Substitutions in a nanobody directed at a LysR family transcriptional regulator

The target was a LysR family transcriptional regulator from Pseudomonadota, possibly a single domain of the protein. Its site comprised helical surfaces and adjoining loops, where nonpolar side chains lay among charged residues and accessible backbone groups. The binder was a 124-residue nanobody. All structures, and all judgments of whether binding rose, fell or held, were computed rather than measured.

Target sequence: MLDGMSIDQLRTFVAAVDEGSFSAAGRKLHRAQSVVSATLANLESQVGFPLFDRTGRFPKLTEAGIALLEAARHVTDGMDAFKAKARTLAEGLEPELAVSVDVMFPIENLTVAVKEFHKTFPATPLHLYVEPLGGGASTVTFRALSGGDYRFAT

Starting nanobody: QVQLQESGGGLVQPGGSLRLSCAASGRTFSRYAMGWFRQAPGKGREFVASINSGEDDTDYTDSVKGRFTISRDNAKNTMYLQMNNLKPEDTATYYCARASVGMFSTNEKYMDHWGQGTQVTVSS

Numbering is sequential along each chain and follows no antibody scheme. In the starting model, the binder's CDR2 met target Glu19, Gly20, Arg27, Phe58 and Lys60, while its CDR3 lay across target residues including Val17, Phe22, Phe52, Leu61, Glu63 and Ile66. Each step modified the current lead, the best design up to that point, and was compared with it.

1. The predicted effect of Met103→Ile in CDR3 on binding was strongly detrimental. The methionine had nestled among target Ala16, Val17, Gly20, Ser21, Phe22, Phe52, Lys60 and Leu61, with a main-chain hydrogen bond to Val17. The variant could not be placed reliably on the target. Isoleucine is also nonpolar, but its shorter, β-branched side chain probably fitted this space less well than flexible methionine. Met103 was retained.

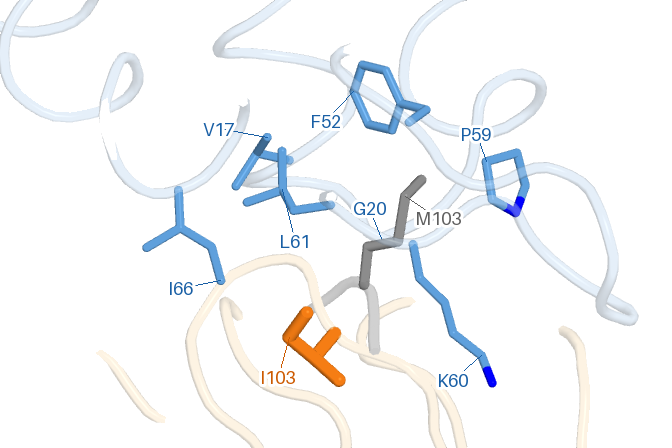
Met103→Ile, with the old side chain in gray, the new one in orange and target residues, including Val17, Phe52 and Leu61, in blue. Here and below, any dashes link polar atoms that lie close in one sampled model; the description keeps to bonds found in a majority of the models.

2. Modelling of Asn107→Leu in CDR3 placed it above the current lead. The asparagine had formed a hydrogen bond with target Glu63, whereas leucine rested against that residue, and binder Met103 gained a contact with target Pro59. Glutamate carries methylene groups beneath its charge, and nonpolar packing may have been worth more here than a hydrogen bond that competed with water. Leu107 was carried forward.

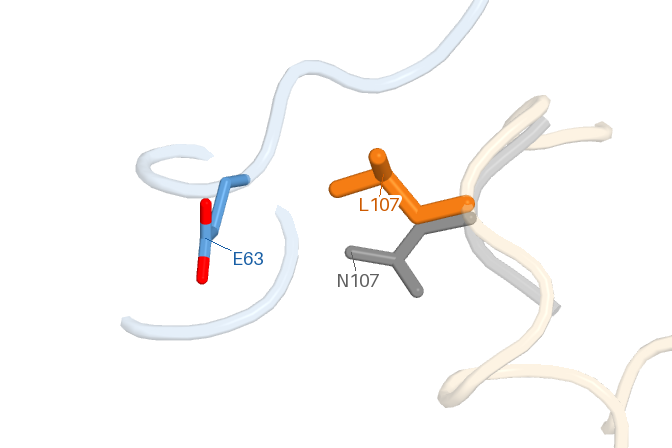
Asn107→Leu beside target Glu63.

3. Under Tyr110→Lys in CDR3, predicted affinity for the target went down sharply. The tyrosine had lain against target Glu63 and Ile66 and hydrogen-bonded to Glu63. Lysine could in principle have paired with that glutamate, yet no dependable binding arrangement emerged. A long, charged side chain may have been poorly accommodated beside nonpolar Ile66. The substitution was discarded.

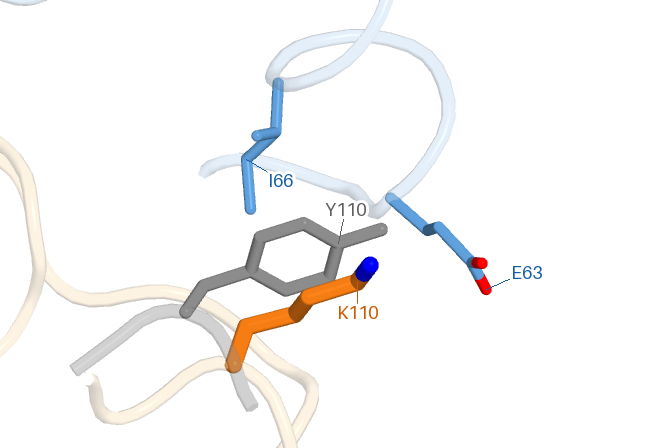
Tyr110→Lys with target Glu63 and Ile66.

4. Thr58→Val in CDR2 and Met103→Ile in CDR3, when placed in the current lead, seemed highly unfavorable to predicted binding. Binder Thr58 had only grazed target Phe58, while Met103 had been surrounded by target residues including Val17, Phe22, Phe52 and Leu61. The variant's position on the target was uncertain. Met103→Ile had been damaging alone in step 1 and was the likely cause, with no evident rescue by Val58. Neither substitution was kept.

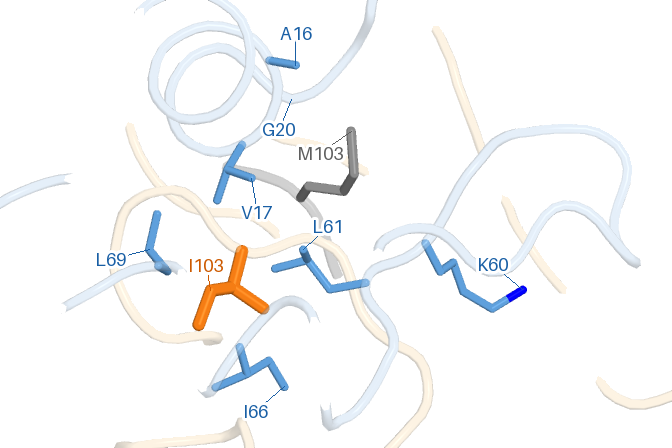
Met103→Ile, superimposed on the earlier design's pose, with target Ala16, Val17, Leu61 and Ile66.

5. With Tyr110→Ser, the modelled hold of the binder on the target tightened. Serine gave up the tyrosine's hydrogen bond and packing with target Glu63 but still touched target Ile66. Nearby, binder Ser105 gained contact with target Leu61 and a hydrogen bond to its backbone, and binder Leu107 reached Ile66. A small, uncharged residue may have let CDR3 settle closer in a way that lysine could not. Ser110 joined Leu107 in the current lead.

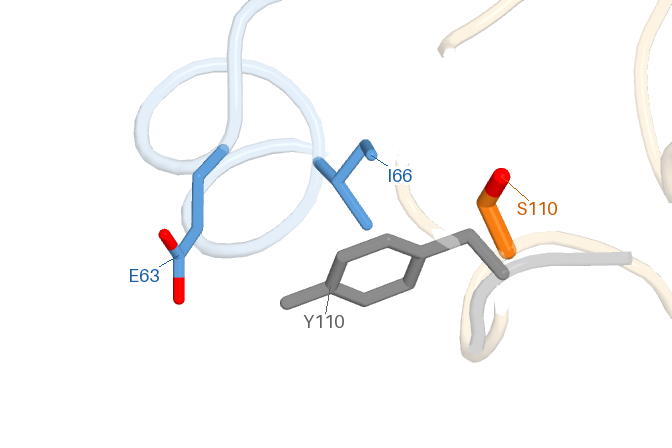
Tyr110→Ser with target Glu63 and Ile66.

6. For the binder in complex with the target, Gly102→Gln with Thr106→Gln, both in CDR3, was predicted to reduce affinity greatly. Gly102 had made a main-chain hydrogen bond with target Val17, and Thr106 had leaned on target Lys60. No well-defined complex was obtained afterwards. Adding a side chain where the two backbones met could have caused crowding, although the effects of the two substitutions were not separated. Both were dropped.

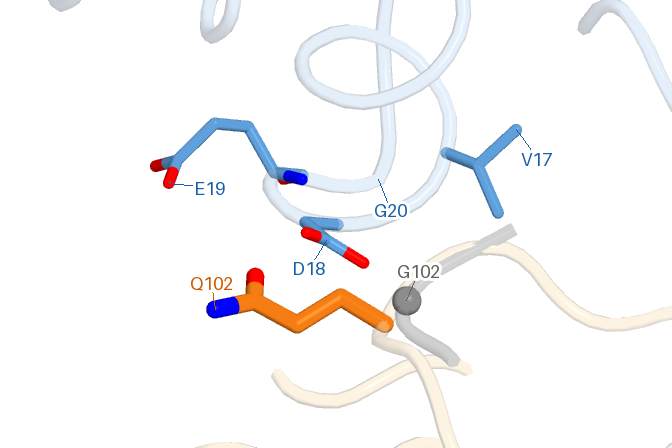
Gly102→Gln beside target Val17, Asp18, Glu19 and Gly20.

7. The effect of Gly54→Glu in CDR2 and Ser105→Lys in CDR3 on computed binding was severely detrimental. Gly54 had made only slight contact with target Glu19, whereas Ser105 had sat against target Leu61 and Ile66 and bonded to the Leu61 backbone. The variant had no trustworthy placement. Lysine may have been too large and charged for the serine's niche, but a contribution from Glu54 could not be excluded. The current lead stood.

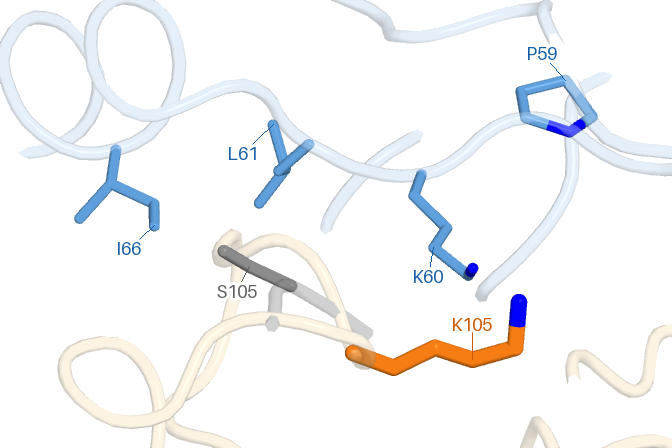
Ser105→Lys, overlaid on the earlier design's pose, with target Pro59, Lys60, Leu61 and Ile66.

8. The prediction for Val101→Thr in CDR3 placed it far below the current lead. Both side chains lay against target Val17, so the contacts did not explain the loss. Threonine resembles valine in shape but exchanges a methyl group for a hydroxyl, which may have been costly so close to a nonpolar surface. Val101 was retained.

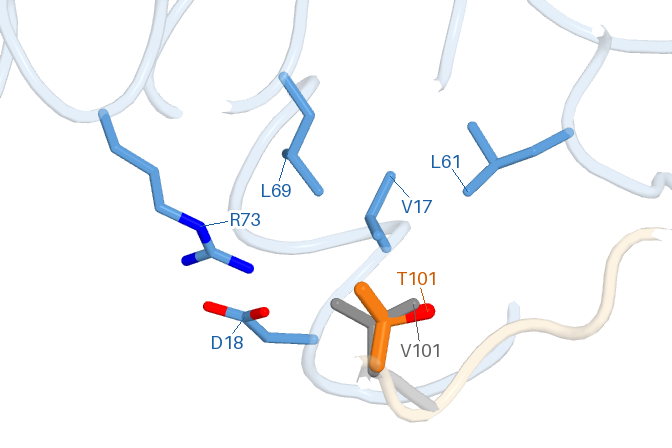
Val101→Thr with target Val17, Asp18, Leu61, Leu69 and Arg73.

9. Under Asp57→Asn in CDR2 and Phe104→Ile in CDR3, expected affinity went up. Asn57 touched target Phe58, as the aspartate had. Ile104 preserved the main-chain hydrogen bond to target Leu61 and added packing against target Lys60. The gain came even though binder Glu55 lost its salt bridge to target Arg27 and binder Ser105 lost its hydrogen bond and packing with Leu61. Removing a charge beside an aromatic ring and covering the lysine's hydrocarbon stem could each have helped, but neither substitution was tested alone. Both were carried forward.

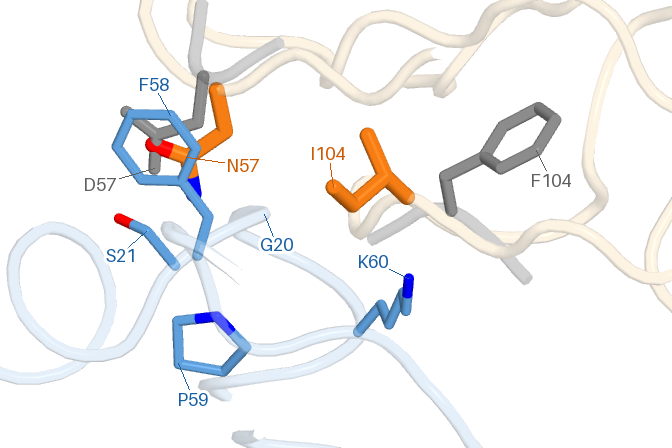
Phe104→Ile and Asp57→Asn with target Gly20, Ser21, Phe58, Pro59 and Lys60.

10. Val101→Tyr, when placed in the current lead, seemed largely inconsequential for predicted binding. Tyrosine kept the contact with target Val17 and extended to target Leu61 and Leu69. However, binder Ile104 lost its main-chain bond to Leu61, and binder Met103 and Leu107 lost contact with target Ser21 and Glu63, respectively. Unlike threonine, the ring presumably offered a suitable nonpolar face, with its added packing offset by losses along the loop. Val101 stayed.

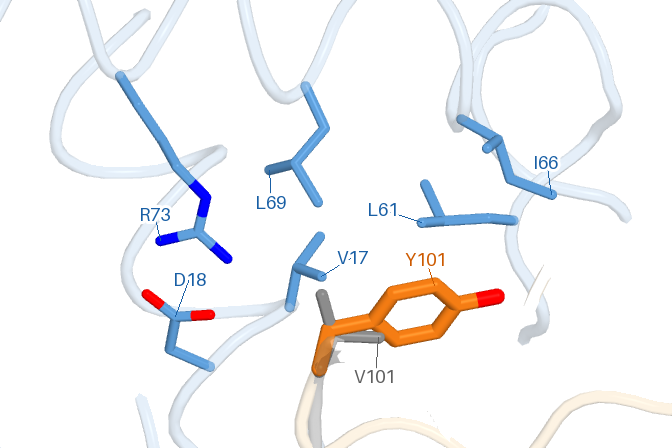
Val101→Tyr with target Val17, Leu61, Ile66 and Leu69.

11. With Gly54→Asp in CDR2, the modelled hold on the target was essentially unchanged. The glycine had no persistent partner in the current lead, while aspartate formed a salt bridge with target Arg27. The attraction may have been cancelled by the cost of stripping water from both charges, as is common for surface ion pairs. The substitution was not adopted.

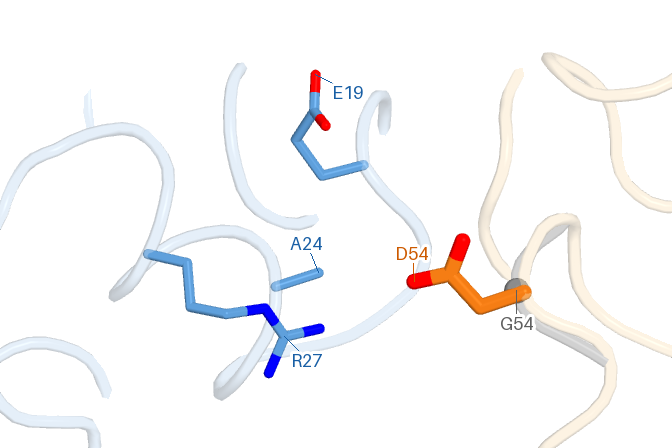
Gly54→Asp with target Glu19, Ala24 and Arg27.

12. In the complex, Asp59→Thr in CDR2 with Ser105→Asp in CDR3 was computed to be a strongly affinity-reducing change. Binder Asp59 had formed a salt bridge with target Lys60, and Ser105 had brushed target Lys60, Leu61 and Ile66. The variant could not be positioned with confidence. Loss of the ion pair, introduction of a carboxylate beside nonpolar residues, or both could have been responsible. Neither substitution was retained.

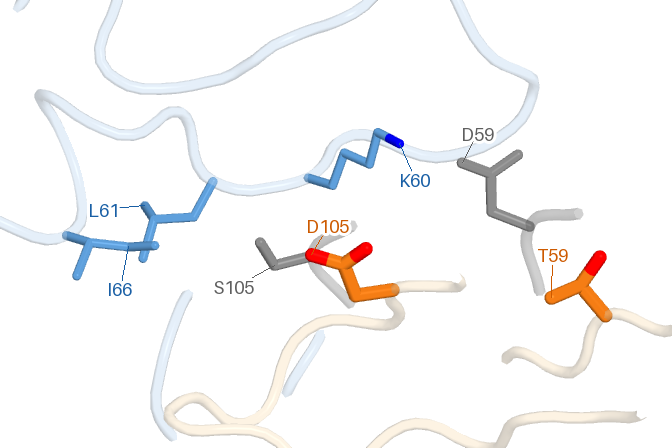
Ser105→Asp and Asp59→Thr with target Lys60, Leu61 and Ile66.

13. The predicted effect of Met103→Gln and Leu107→Phe, both in CDR3, was highly detrimental. Gln103 kept the main-chain bond to target Val17 and touched target Val17, Gly20, Phe52 and Leu61, but lacked the methionine's contacts with target Ala16, Ser21, Phe22 and Lys60. Phe107 preserved the leucine's contacts with target Glu63 and Ile66 and added target Thr62, while binder Thr106 parted from Lys60. A polar amide in a largely nonpolar pocket was a plausible cause, though the bulkier Phe107 may also have contributed. Both were discarded.

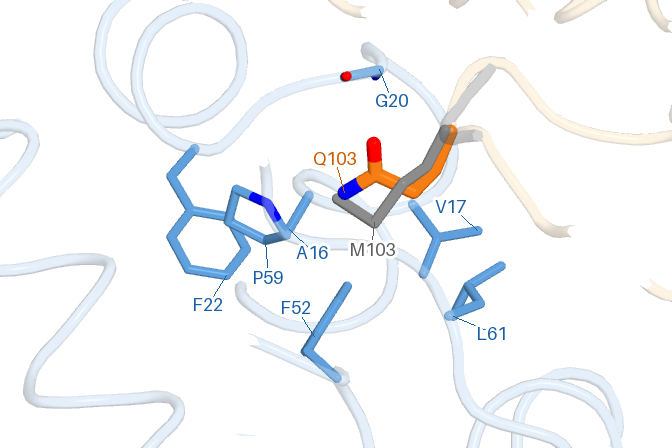
Met103→Gln with target Ala16, Val17, Phe22, Phe52 and Leu61.

14. Ile104→Asp and Ser105→Asp, when placed in CDR3 of the current lead, appeared very unfavorable to computed binding. Ile104 had rested on target Lys60 and bonded to the backbone of target Leu61, while Ser105 had lightly touched both residues and target Ile66. The modelling gave no reliable bound arrangement. Despite the nearby lysine, adjacent carboxylates were probably costly to bury against backbone and nonpolar groups. Their individual effects were unresolved, and neither was kept.

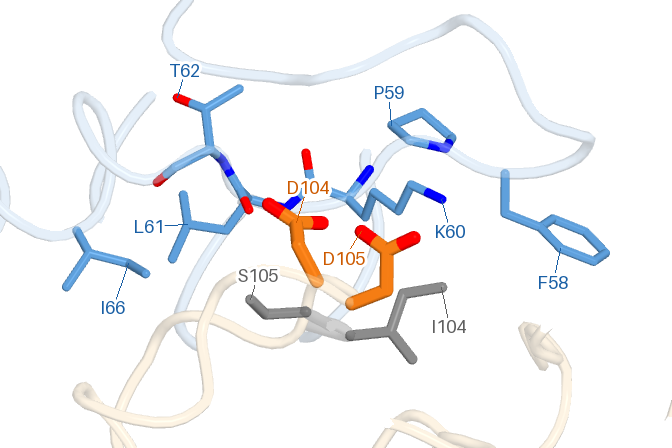
Ile104→Asp and Ser105→Asp, superimposed on the earlier design's pose, with target Phe58, Lys60, Leu61 and Ile66.

15. Modelling of Ser100→Thr with Ser110→Ala, both in CDR3, placed the pair about level with the current lead. Neither residue at binder position 100 engaged the target consistently, and Ala110 touched target Ile66 just as serine had. This suggested that small size mattered more than the hydroxyl at position 110. The current lead was left unchanged.

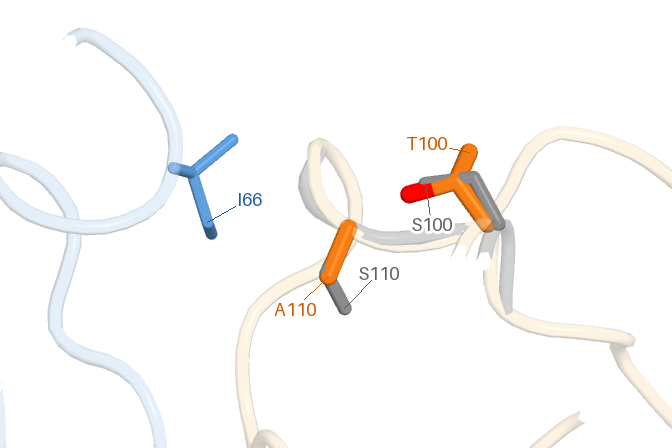
Ser110→Ala and Ser100→Thr with target Ile66.

The best design overall was the one obtained in step 9. It carried Asp57→Asn, Phe104→Ile, Asn107→Leu and Tyr110→Ser, had a confidently modelled interface, and was predicted to bind far better than the starting nanobody.

Final nanobody: QVQLQESGGGLVQPGGSLRLSCAASGRTFSRYAMGWFRQAPGKGREFVASINSGEDNTDYTDSVKGRFTISRDNAKNTMYLQMNNLKPEDTATYYCARASVGMISTLEKSMDHWGQGTQVTVSS

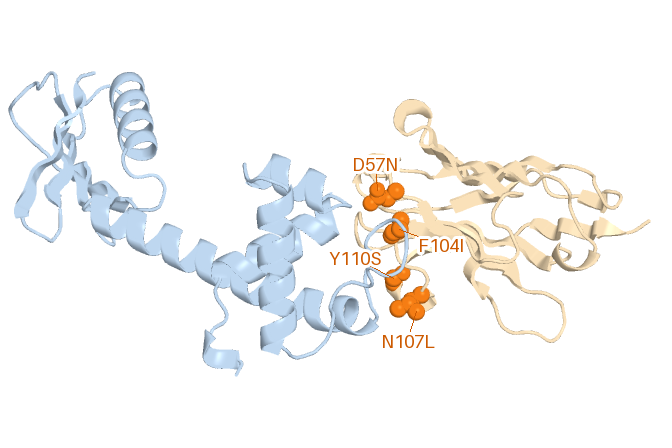
The whole final complex, with the target in pale blue, the binder in pale orange and side chains that differ from the start as orange spheres.

The predictions favored a binder whose CDR3 placed a long, flexible, nonpolar side chain, Met103, among target Ala16, Val17, Phe22 and Phe52. Main-chain hydrogen bonds fastened this loop, from binder Gly102 and Met103 to target Val17 and from binder Ile104 to target Leu61. Around that core, the preferred binder residues were valine or an aromatic tyrosine at 101, leucine at 107, and a small, uncharged residue at 110, with Asn57 and Ile104 favored as a pair. The final model also held hydrogen bonds from binder Asn52 and Ser53 to the backbones of target Gly20 and Glu19, and salt bridges from binder Asp59 and Lys109 to target Lys60 and Glu63, although none of these was tested in isolation.

The predictions argued against isoleucine at binder position 103, threonine at 101 and lysine at 110. Charged residues at 104 or 105 and glutamine at 102, 103 or 106 were disfavored less conclusively, because they appeared only in paired substitutions. Extra contacts, whether a peripheral salt bridge or a larger ring, did not by themselves improve predicted binding, which appeared to depend chiefly on a close, largely nonpolar fit of CDR3.